The binder, an antibody Fv, covers a surface of a PAS domain-containing protein from Rhodospirillales made up of the N-terminal strand, a neighbouring helix rich in charged residues, and a nearby loop and strand. The structures and outcomes described here all come from prediction, and none is a laboratory measurement.

Target sequence: MHIRYDILNAADIALGEGQSVLDYWDRTRGNAFAPAWSRQFRLTDLPYHIVPGMTVVDRIDGGQNFFYRFWGTNHVSMKGFEMTGKTVDQSPNKDIQRIATRQFETVIQRRLPTVFLYTIDYPRRHRPSEFVLRLPLSDDGVTVNRIATFQDLTSPSARWELVLNSLMPDRPCGGDRP

Starting design: VH: QVQLQESGPGLVKPSETLSLTCTVSGGSISRDYSELGWIRQPPGKGLEWIGSIFASGTTFYNPSLKSRVTISVDTSKNQFSLKMNSMTAADTAVYYCAREGLEPLSKNRVTFIDGFAYWGQGTLVTVSS VL: QSALTQPPSVSGAPGQRVAISCTGSSANIGSGSSVHWYQQLPRTAPKLLIYGNSYRPSGVPDRFSGSQSGTSASLVITGLQPEDEADYFCQSDESIGSDDVFGTGTKVTVL

The predicted pose of the binder on its target:
Amino acid sequence: MHIRYDILNAADIALGEGQSVLDYWDRTRGNAFAPAWSRQFRLTDLPYHIVPGMTVVDRIDGGQNFFYRFWGTNHVSMKGFEMTGKTVDQSPNKDIQRIATRQFETVIQRRLPTVFLYTIDYPRRHRPSEFVLRLPLSDDGVTVNRIATFQDLTSPSARWELVLNSLMPDRPCGGDRP
Amino acid sequence: QVQLQESGPGLVKPSETLSLTCTVSGGSISRDYSELGWIRQPPGKGLEWIGSIFASGTTFYNPSLKSRVTISVDTSKNQFSLKMNSMTAADTAVYYCAREGLEPLSKNRVTFIDGFAYWGQGTLVTVSS
Amino acid sequence: QSALTQPPSVSGAPGQRVAISCTGSSANIGSGSSVHWYQQLPRTAPKLLIYGNSYRPSGVPDRFSGSQSGTSASLVITGLQPEDEADYFCQSDESIGSDDVFGTGTKVTVL
């Protein structure tokens, strides 16, 4: 099974819980294209039920790799692994590594909040919509050097479960779910 | 439609540096998030990936060529370039530039296409004394 | 690990089915990397035929299909036509950000 995704401006889709993250990002950047990590954009400023769906990565090695500064607990529960303190190339599946890296590069080049809308193909089946919101962060106001991500993992679609089970068959099933 | 065109010398002397430029038209490098690649093909042989660059400047190189290859991008000219030092007869090949694609689904929604959807016509580079 | 292995040639009569294998390793296809396929007609640039194991770009006929299993991938051409006589290359990745490994190539001959 290959995961495909569409690329959209965050302003062009209903974000649900992700709207509060986008609004916070926009408030904290002021006149800059993106807010600075920690000085302006802080996870502790977000509602506590949002933070478990967040990740934050640093761009490292000239953009060839990324370091997970934060991997929210909903990602641990749903995906069955912890990435805080690890790099993307240490992810358990190459397709996940490739998808994440390409989506990070897309945000770096766009310099804008971006939605990645996942298309989960099954033969002759309608595709469910799952999406990830990725937001540029900039410490110097010029380059994107970090990316914040939000995914609402509290009510994932049944097709997303099938994708995860296919990519990582040994992952713990049913983690801490609502 | 996105089009790519290689330009540069067709003949290079041994030990000299090859310099090729790929000009992209019908789309903007700075608005396209795709891998921009250089691939070569010796006459009658297969394809060899040389390296790639993104508009951000991030590069990836074939490890067997990395010590003598530099790829760069100039988003203001919508171009990316290949320099390869210390050319030998074994480097005689058709050199292609290539780009990953985006498939439009609607006005503001595109599907990302893995793989090189767009190729230049190729330019033969001969290394001869 | 630096190249994907393909048969040097396959052949078939018009209307027949041919299959081209692409054998990788645990470092690429076997670790979840997707496979892309290219058609190269004589004296032309390669053309993307299949991406992401099995997806066809717009304009590619449905008689071309791709699949992946284990450390290998396969391109199948049904209803073989004279214009399908070309070289075919698979591609996968070993780098996290790049499509960086090509197959050895297969010449398809239409008898």

Binder residues are marked HC (heavy chain) or LC (light chain), and unmarked residues belong to the target. Numbering is sequential along each chain. Each trial modifies the baseline, the best design so far.

At the start, HC CDR3 pairs with the strand at Tyr5 and Ile7, while HC CDR1 and CDR2 meet the helix between Arg102 and Gln109. Acidic residues from both chains face Arg98.

In the first trial, making HC D114H and LC G32D is predicted to weaken binding greatly. No reliable pose emerges. HC Asp114 forms a salt bridge with Arg98 that histidine cannot reproduce, and LC Asp32 brings a negative charge near Lys94 and Asp95. Either substitution could be responsible.

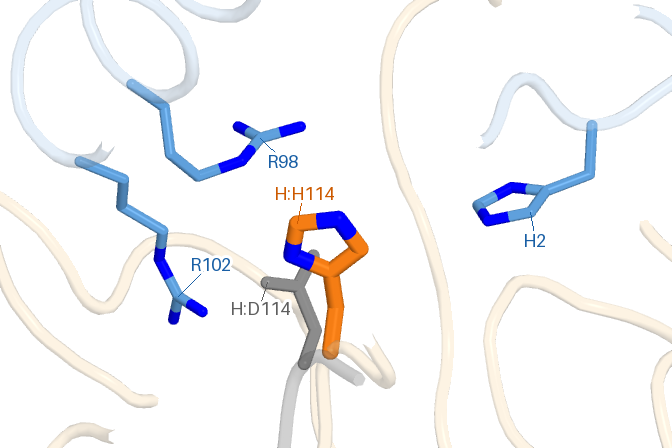
HC D114H with target His2, Arg98 and Arg102; in the close-ups, old side chains are gray, new ones orange and target residues blue. In every panel, a dashed line is a polar contact in that particular model; the discussion ignores those that don't recur across predictions.

The variant HC Y33G with HC V110I shows a predicted gain in affinity and becomes the baseline. In CDR1, HC Tyr33 packs against Thr106 and Gln109, whereas glycine hydrogen-bonds to Gln109 through its backbone. The pose shifts: HC Asp32 reaches Ile7 and Thr106, and HC Thr58 leaves Arg59, Gly62 and Gly63. HC Ile110 keeps the backbone bond to Ile7. Removing the ring may let CDR1 settle against the helix, although its effect is not isolated.

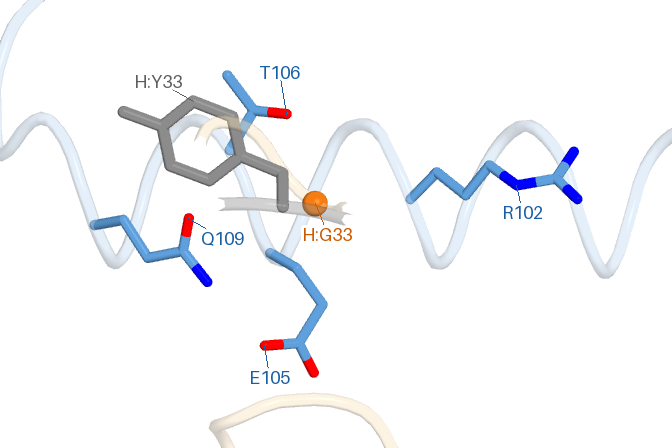
HC Y33G, with the old binder laid onto the new pose, beside Arg102, Glu105, Thr106 and Gln109.

For HC S56I with HC G57D, the prediction is a large setback. In CDR2, HC Ser56 hydrogen-bonds to Glu105 and the Gly63 backbone, and HC Gly57 lies near Gln64. The variant has no dependable pose, perhaps because isoleucine lacks the hydroxyl or because aspartate constrains the loop.

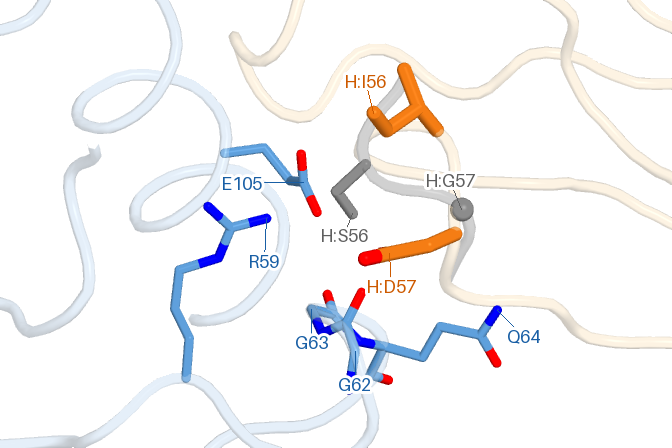
HC S56I and G57D, laid onto the earlier pose, with Arg59, Gly63, Gln64 and Glu105.

Relative to the baseline, HC R31T with HC I110T gives an equivalent predicted binder. HC position 31 only grazes Gln109 with either residue. HC Thr110 retains the backbone bond to Ile7, an interaction that needs no particular side chain. The baseline is kept.

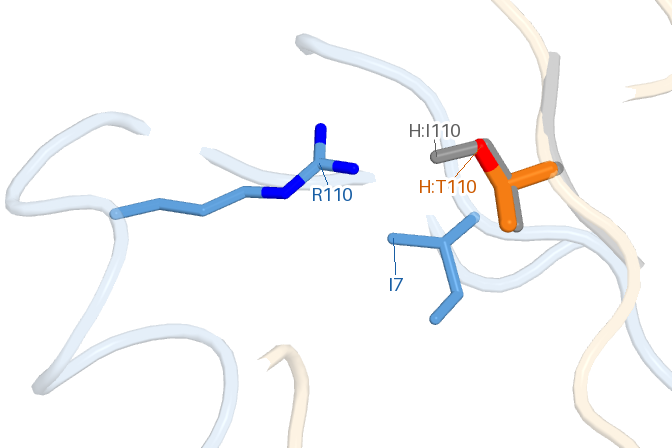
HC I110T with Ile7 and Arg110.

Under HC S56R with HC D114E, the modelled interaction is strongly disfavoured, and no convincing pose remains. Arginine could in principle pair with Glu105, but may be too long for the space that HC Ser56 occupies. HC Asp114 now has only marginal contact with Arg102, which makes the serine's loss the likelier cause.

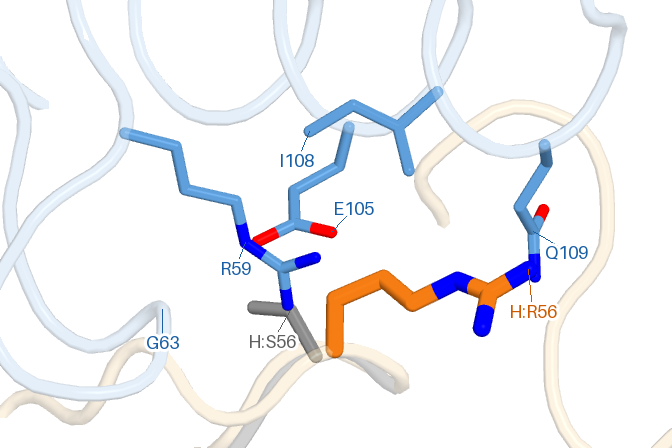
HC S56R with Arg59, Gly63, Glu105 and Ile108.

HC S30N with HC G33S appears highly detrimental to predicted binding. HC position 30 stays at the fringe, near Gln109. HC Ser33 adds packing against Glu105 and Thr106 and a hydrogen bond to Thr106, but the pose shifts and HC Asp32 loses Ile7 and Thr106. Even a small side chain may therefore displace CDR1, at a cost that its new contacts do not repay.

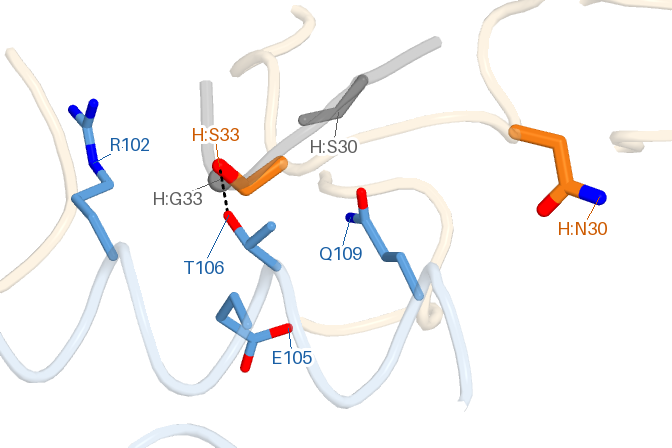
HC G33S and S30N with Arg102, Glu105, Thr106 and Gln109.

If HC T58V and HC F60W are made, the binder is predicted to bind better, and both substitutions enter the baseline. Valine trades HC Thr58's bond to the Gln64 backbone and its contact with Thr101 for packing against Gln64 and Phe66. HC Trp60 keeps the phenylalanine's contact with Arg98 and extends to Thr101. The backbones of HC Gly57 and HC Thr59 now bond to Gln64. The pair plausibly improves nonpolar coverage while leaving Gln64 with polar partners.

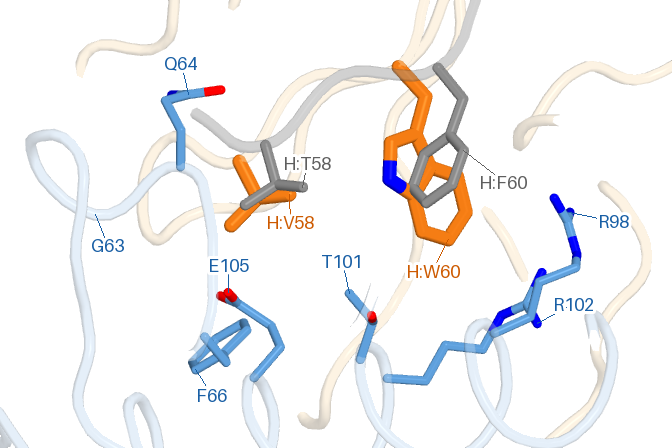
HC T58V and F60W with Gln64, Phe66, Arg98 and Thr101.

The variant HC R109P with LC S95R shows a large predicted loss in affinity and cannot be placed with confidence. In CDR3, HC Arg109 forms a salt bridge with Asp6 and packs against Leu8. Proline removes the charge and may distort the adjacent strand pairing. LC Arg95 could also contribute by bringing a positive charge near Lys94.

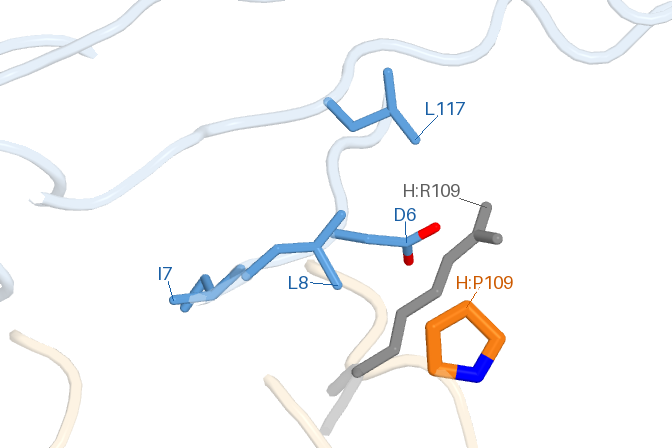
HC R109P with Asp6, Ile7, Leu8 and Leu117.

For HC R31S with HC F54L, the prediction is a neutral change, and the baseline stands. HC position 31 has no stable contact before or after. HC Leu54 packs against Thr101, Arg102 and Glu105 just as phenylalanine does, suggesting that nonpolar bulk suffices without a ring.

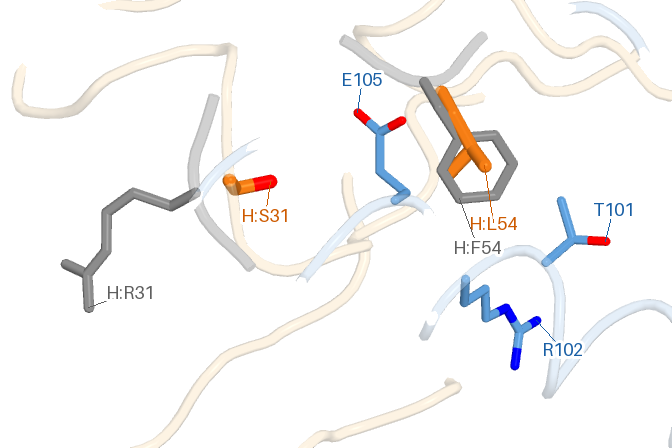
HC F54L and R31S with Thr101, Arg102 and Glu105.

Relative to the baseline, HC D32L with HC T111S gives a poorer predicted binder. Leucine retains HC Asp32's contacts with Ile7 and Thr106 but replaces its salt bridge to Arg110 with packing alone. The backbone bond from HC Gly33 to Thr106 also disappears. HC Ser111 keeps the bond to Asp6 and adds one to Arg4, so the lost charge is the more probable explanation.

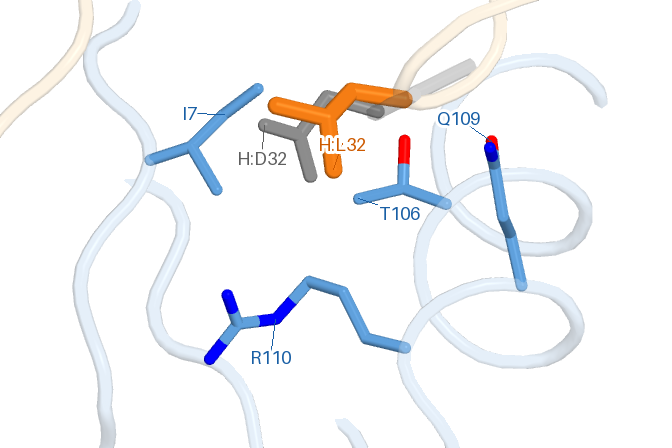
HC D32L with Ile7, Thr106, Gln109 and Arg110.

Under HC D32S with HC I110R, the modelled interaction is strongly disfavoured, with no trustworthy pose. Serine gives up the salt bridge to the target's Arg110, while the new arginine puts a long, positive side chain where CDR3 meets Ile7. Together they may make this region too positive, but their effects cannot be separated.

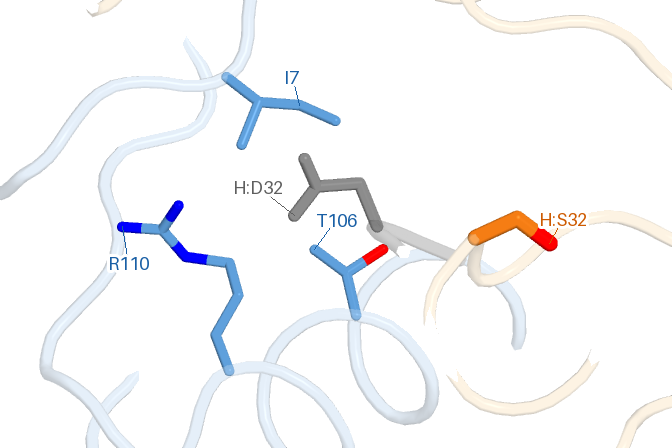
HC D32S with Ile7, Thr106 and Arg110.

HC R31S with LC S31A appears inconsequential for predicted binding and is not retained. HC position 31 again has no lasting contact. LC Ser31 only brushes Pro169, and alanine brushes Pro169 and Asp95, so there is evidently little to gain or lose.

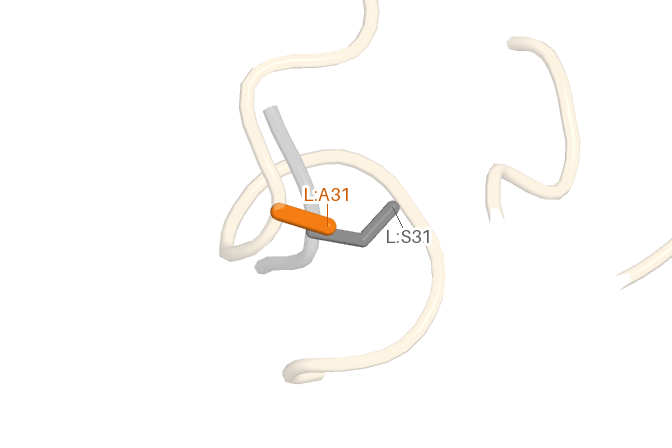
LC S31A, with no target residue close enough to be drawn.

If LC S33H and LC S34T are made in CDR1, the binder is expected to bind about equally well. Histidine turns a marginal contact with Asp95 into a hydrogen bond and packing. Threonine still packs against His2 but loses the serine's hydrogen bond to it. These changes may cancel, or both may be minor, and the baseline is unchanged.

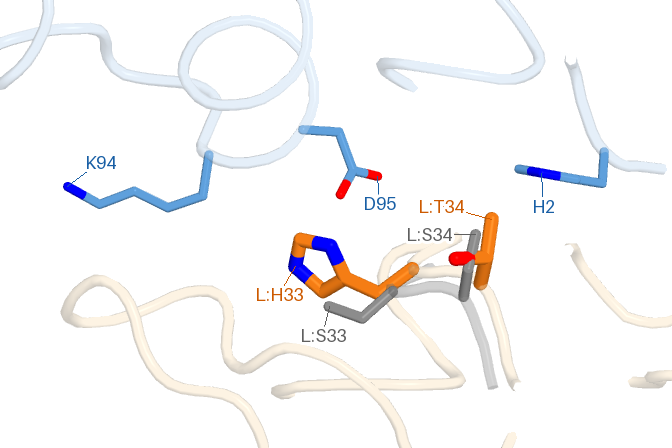
LC S33H and S34T with His2, Lys94 and Asp95.

The variant HC L105Y with LC G52N shows essentially no change in predicted affinity and is not adopted. HC position 105 remains at the edge of Asp6. LC Asn52 bonds to the Ile3 backbone, where glycine only skims His2, and LC Tyr51 and LC Tyr55 gain bonds to Arg4 and His2. The contacts do not explain why these additions bring no benefit.

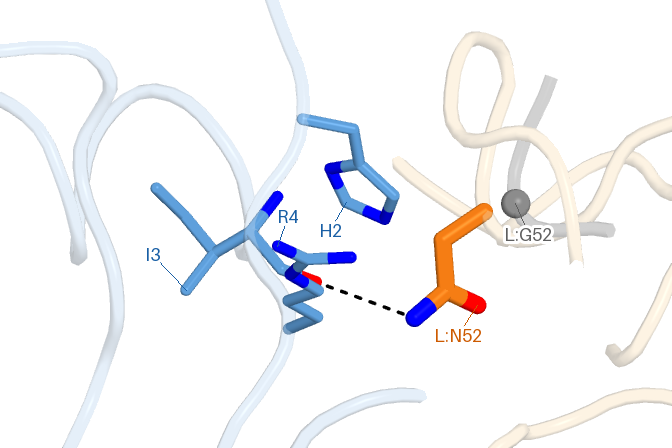
LC G52N with His2, Ile3 and Arg4.

For HC D32L with HC S56T, the prediction is a setback. Leucine again forfeits the salt bridge with Arg110, and the recurrence with a different partner substitution points to HC position 32. HC Thr56 keeps a side-chain bond to Glu105 but loses the serine's backbone bond to it and its packing against Ile108. The pose survives, possibly because the hydroxyl does.

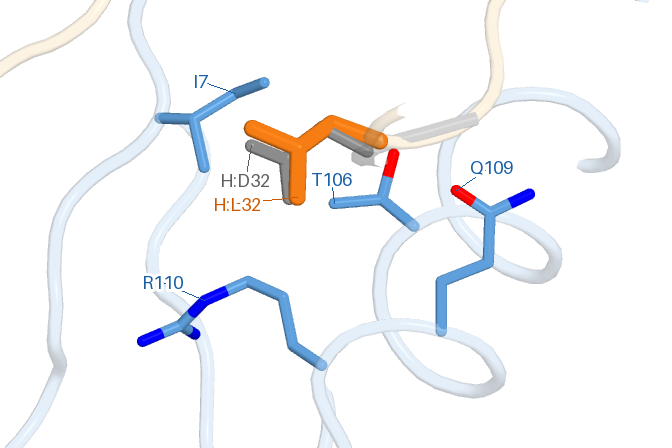
HC D32L with Ile7, Thr106, Gln109 and Arg110.

Relative to the baseline, HC S56K with LC S34Y gives a much poorer predicted binder that lacks a credible pose. Lysine, like arginine, offers Glu105 a complementary charge but may not fit between it and Ile108. Tyrosine could also crowd His2, which LC Ser34 contacts directly.

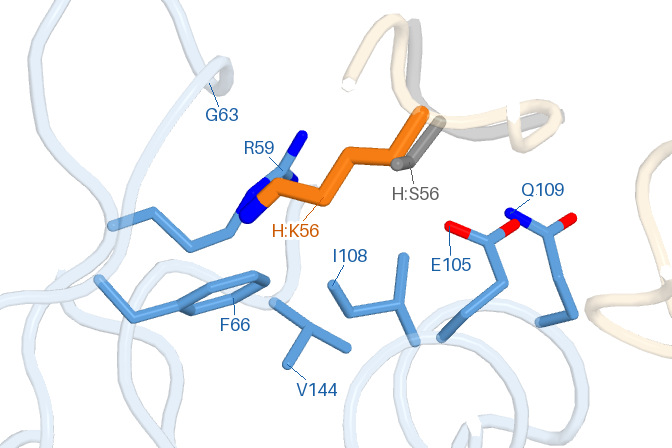
HC S56K, laid onto the earlier pose, with Phe66, Glu105, Ile108 and Gln109.

Under HC S56V with LC D99N, the modelled interaction is strongly disfavoured, and the pose is again unresolved. LC Asp99 has only slight contact with Arg98, though its charge may still matter. Valine resembles threonine in shape but cannot hydrogen-bond to Glu105 through its side chain, which suggests that HC position 56 needs a hydroxyl as well as a small size.

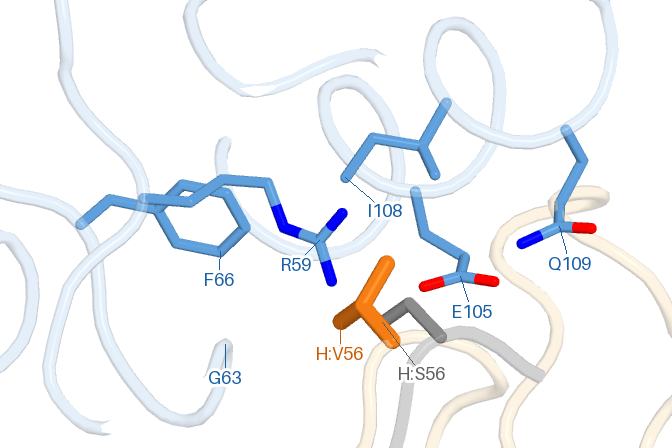
HC S56V, laid onto the earlier pose, with Phe66, Glu105, Ile108 and Gln109.

The best design overall carries HC Y33G, V110I, T58V and F60W. It is predicted to bind better than the starting design, and its interface is modelled with confidence.

Final design: VH: QVQLQESGPGLVKPSETLSLTCTVSGGSISRDGSELGWIRQPPGKGLEWIGSIFASGVTWYNPSLKSRVTISVDTSKNQFSLKMNSMTAADTAVYYCAREGLEPLSKNRITFIDGFAYWGQGTLVTVSS VL: QSALTQPPSVSGAPGQRVAISCTGSSANIGSGSSVHWYQQLPRTAPKLLIYGNSYRPSGVPDRFSGSQSGTSASLVITGLQPEDEADYFCQSDESIGSDDVFGTGTKVTVL

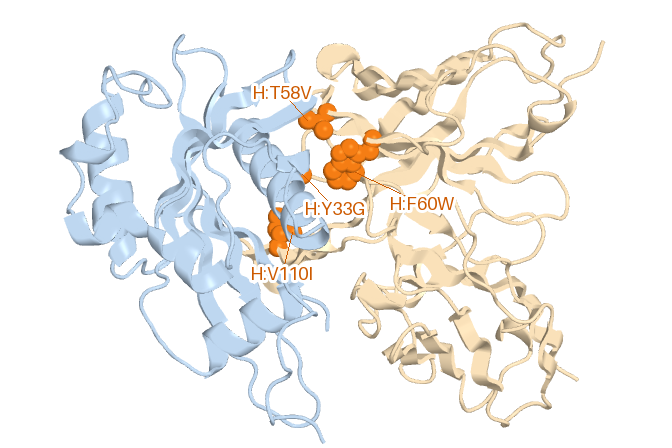
The final complex, with the target in pale blue, the binder in pale orange and side chains that differ from the start as orange spheres.

Because every trial pairs two substitutions, the preferences of single positions are inferred. Along the helix, the predictions favour glycine at HC 33, aspartate at HC 32 to meet Arg110, and serine at HC 56 to bond with Glu105. They favour nonpolar packing nearby, with HC Val58 against Phe66, HC Trp60 against Arg98 and Thr101, and phenylalanine or leucine at HC 54. The best design also meets Arg98 and Arg102 with HC Glu35, HC Glu100, LC Asp93 and LC Asp100. Along the strand, the predictions favour keeping the backbone pairing of HC 110 and 112 with Ile7 and Tyr5, and the salt bridge from HC Arg109 to Asp6.

They argue against adding a side chain at HC 33, removing the charge at HC 32, placing long or purely nonpolar residues at HC 56, and introducing proline or arginine at HC 109 and 110, respectively. Substitutions at HC 31 and extra hydrogen bonds at the light-chain rim make little predicted difference.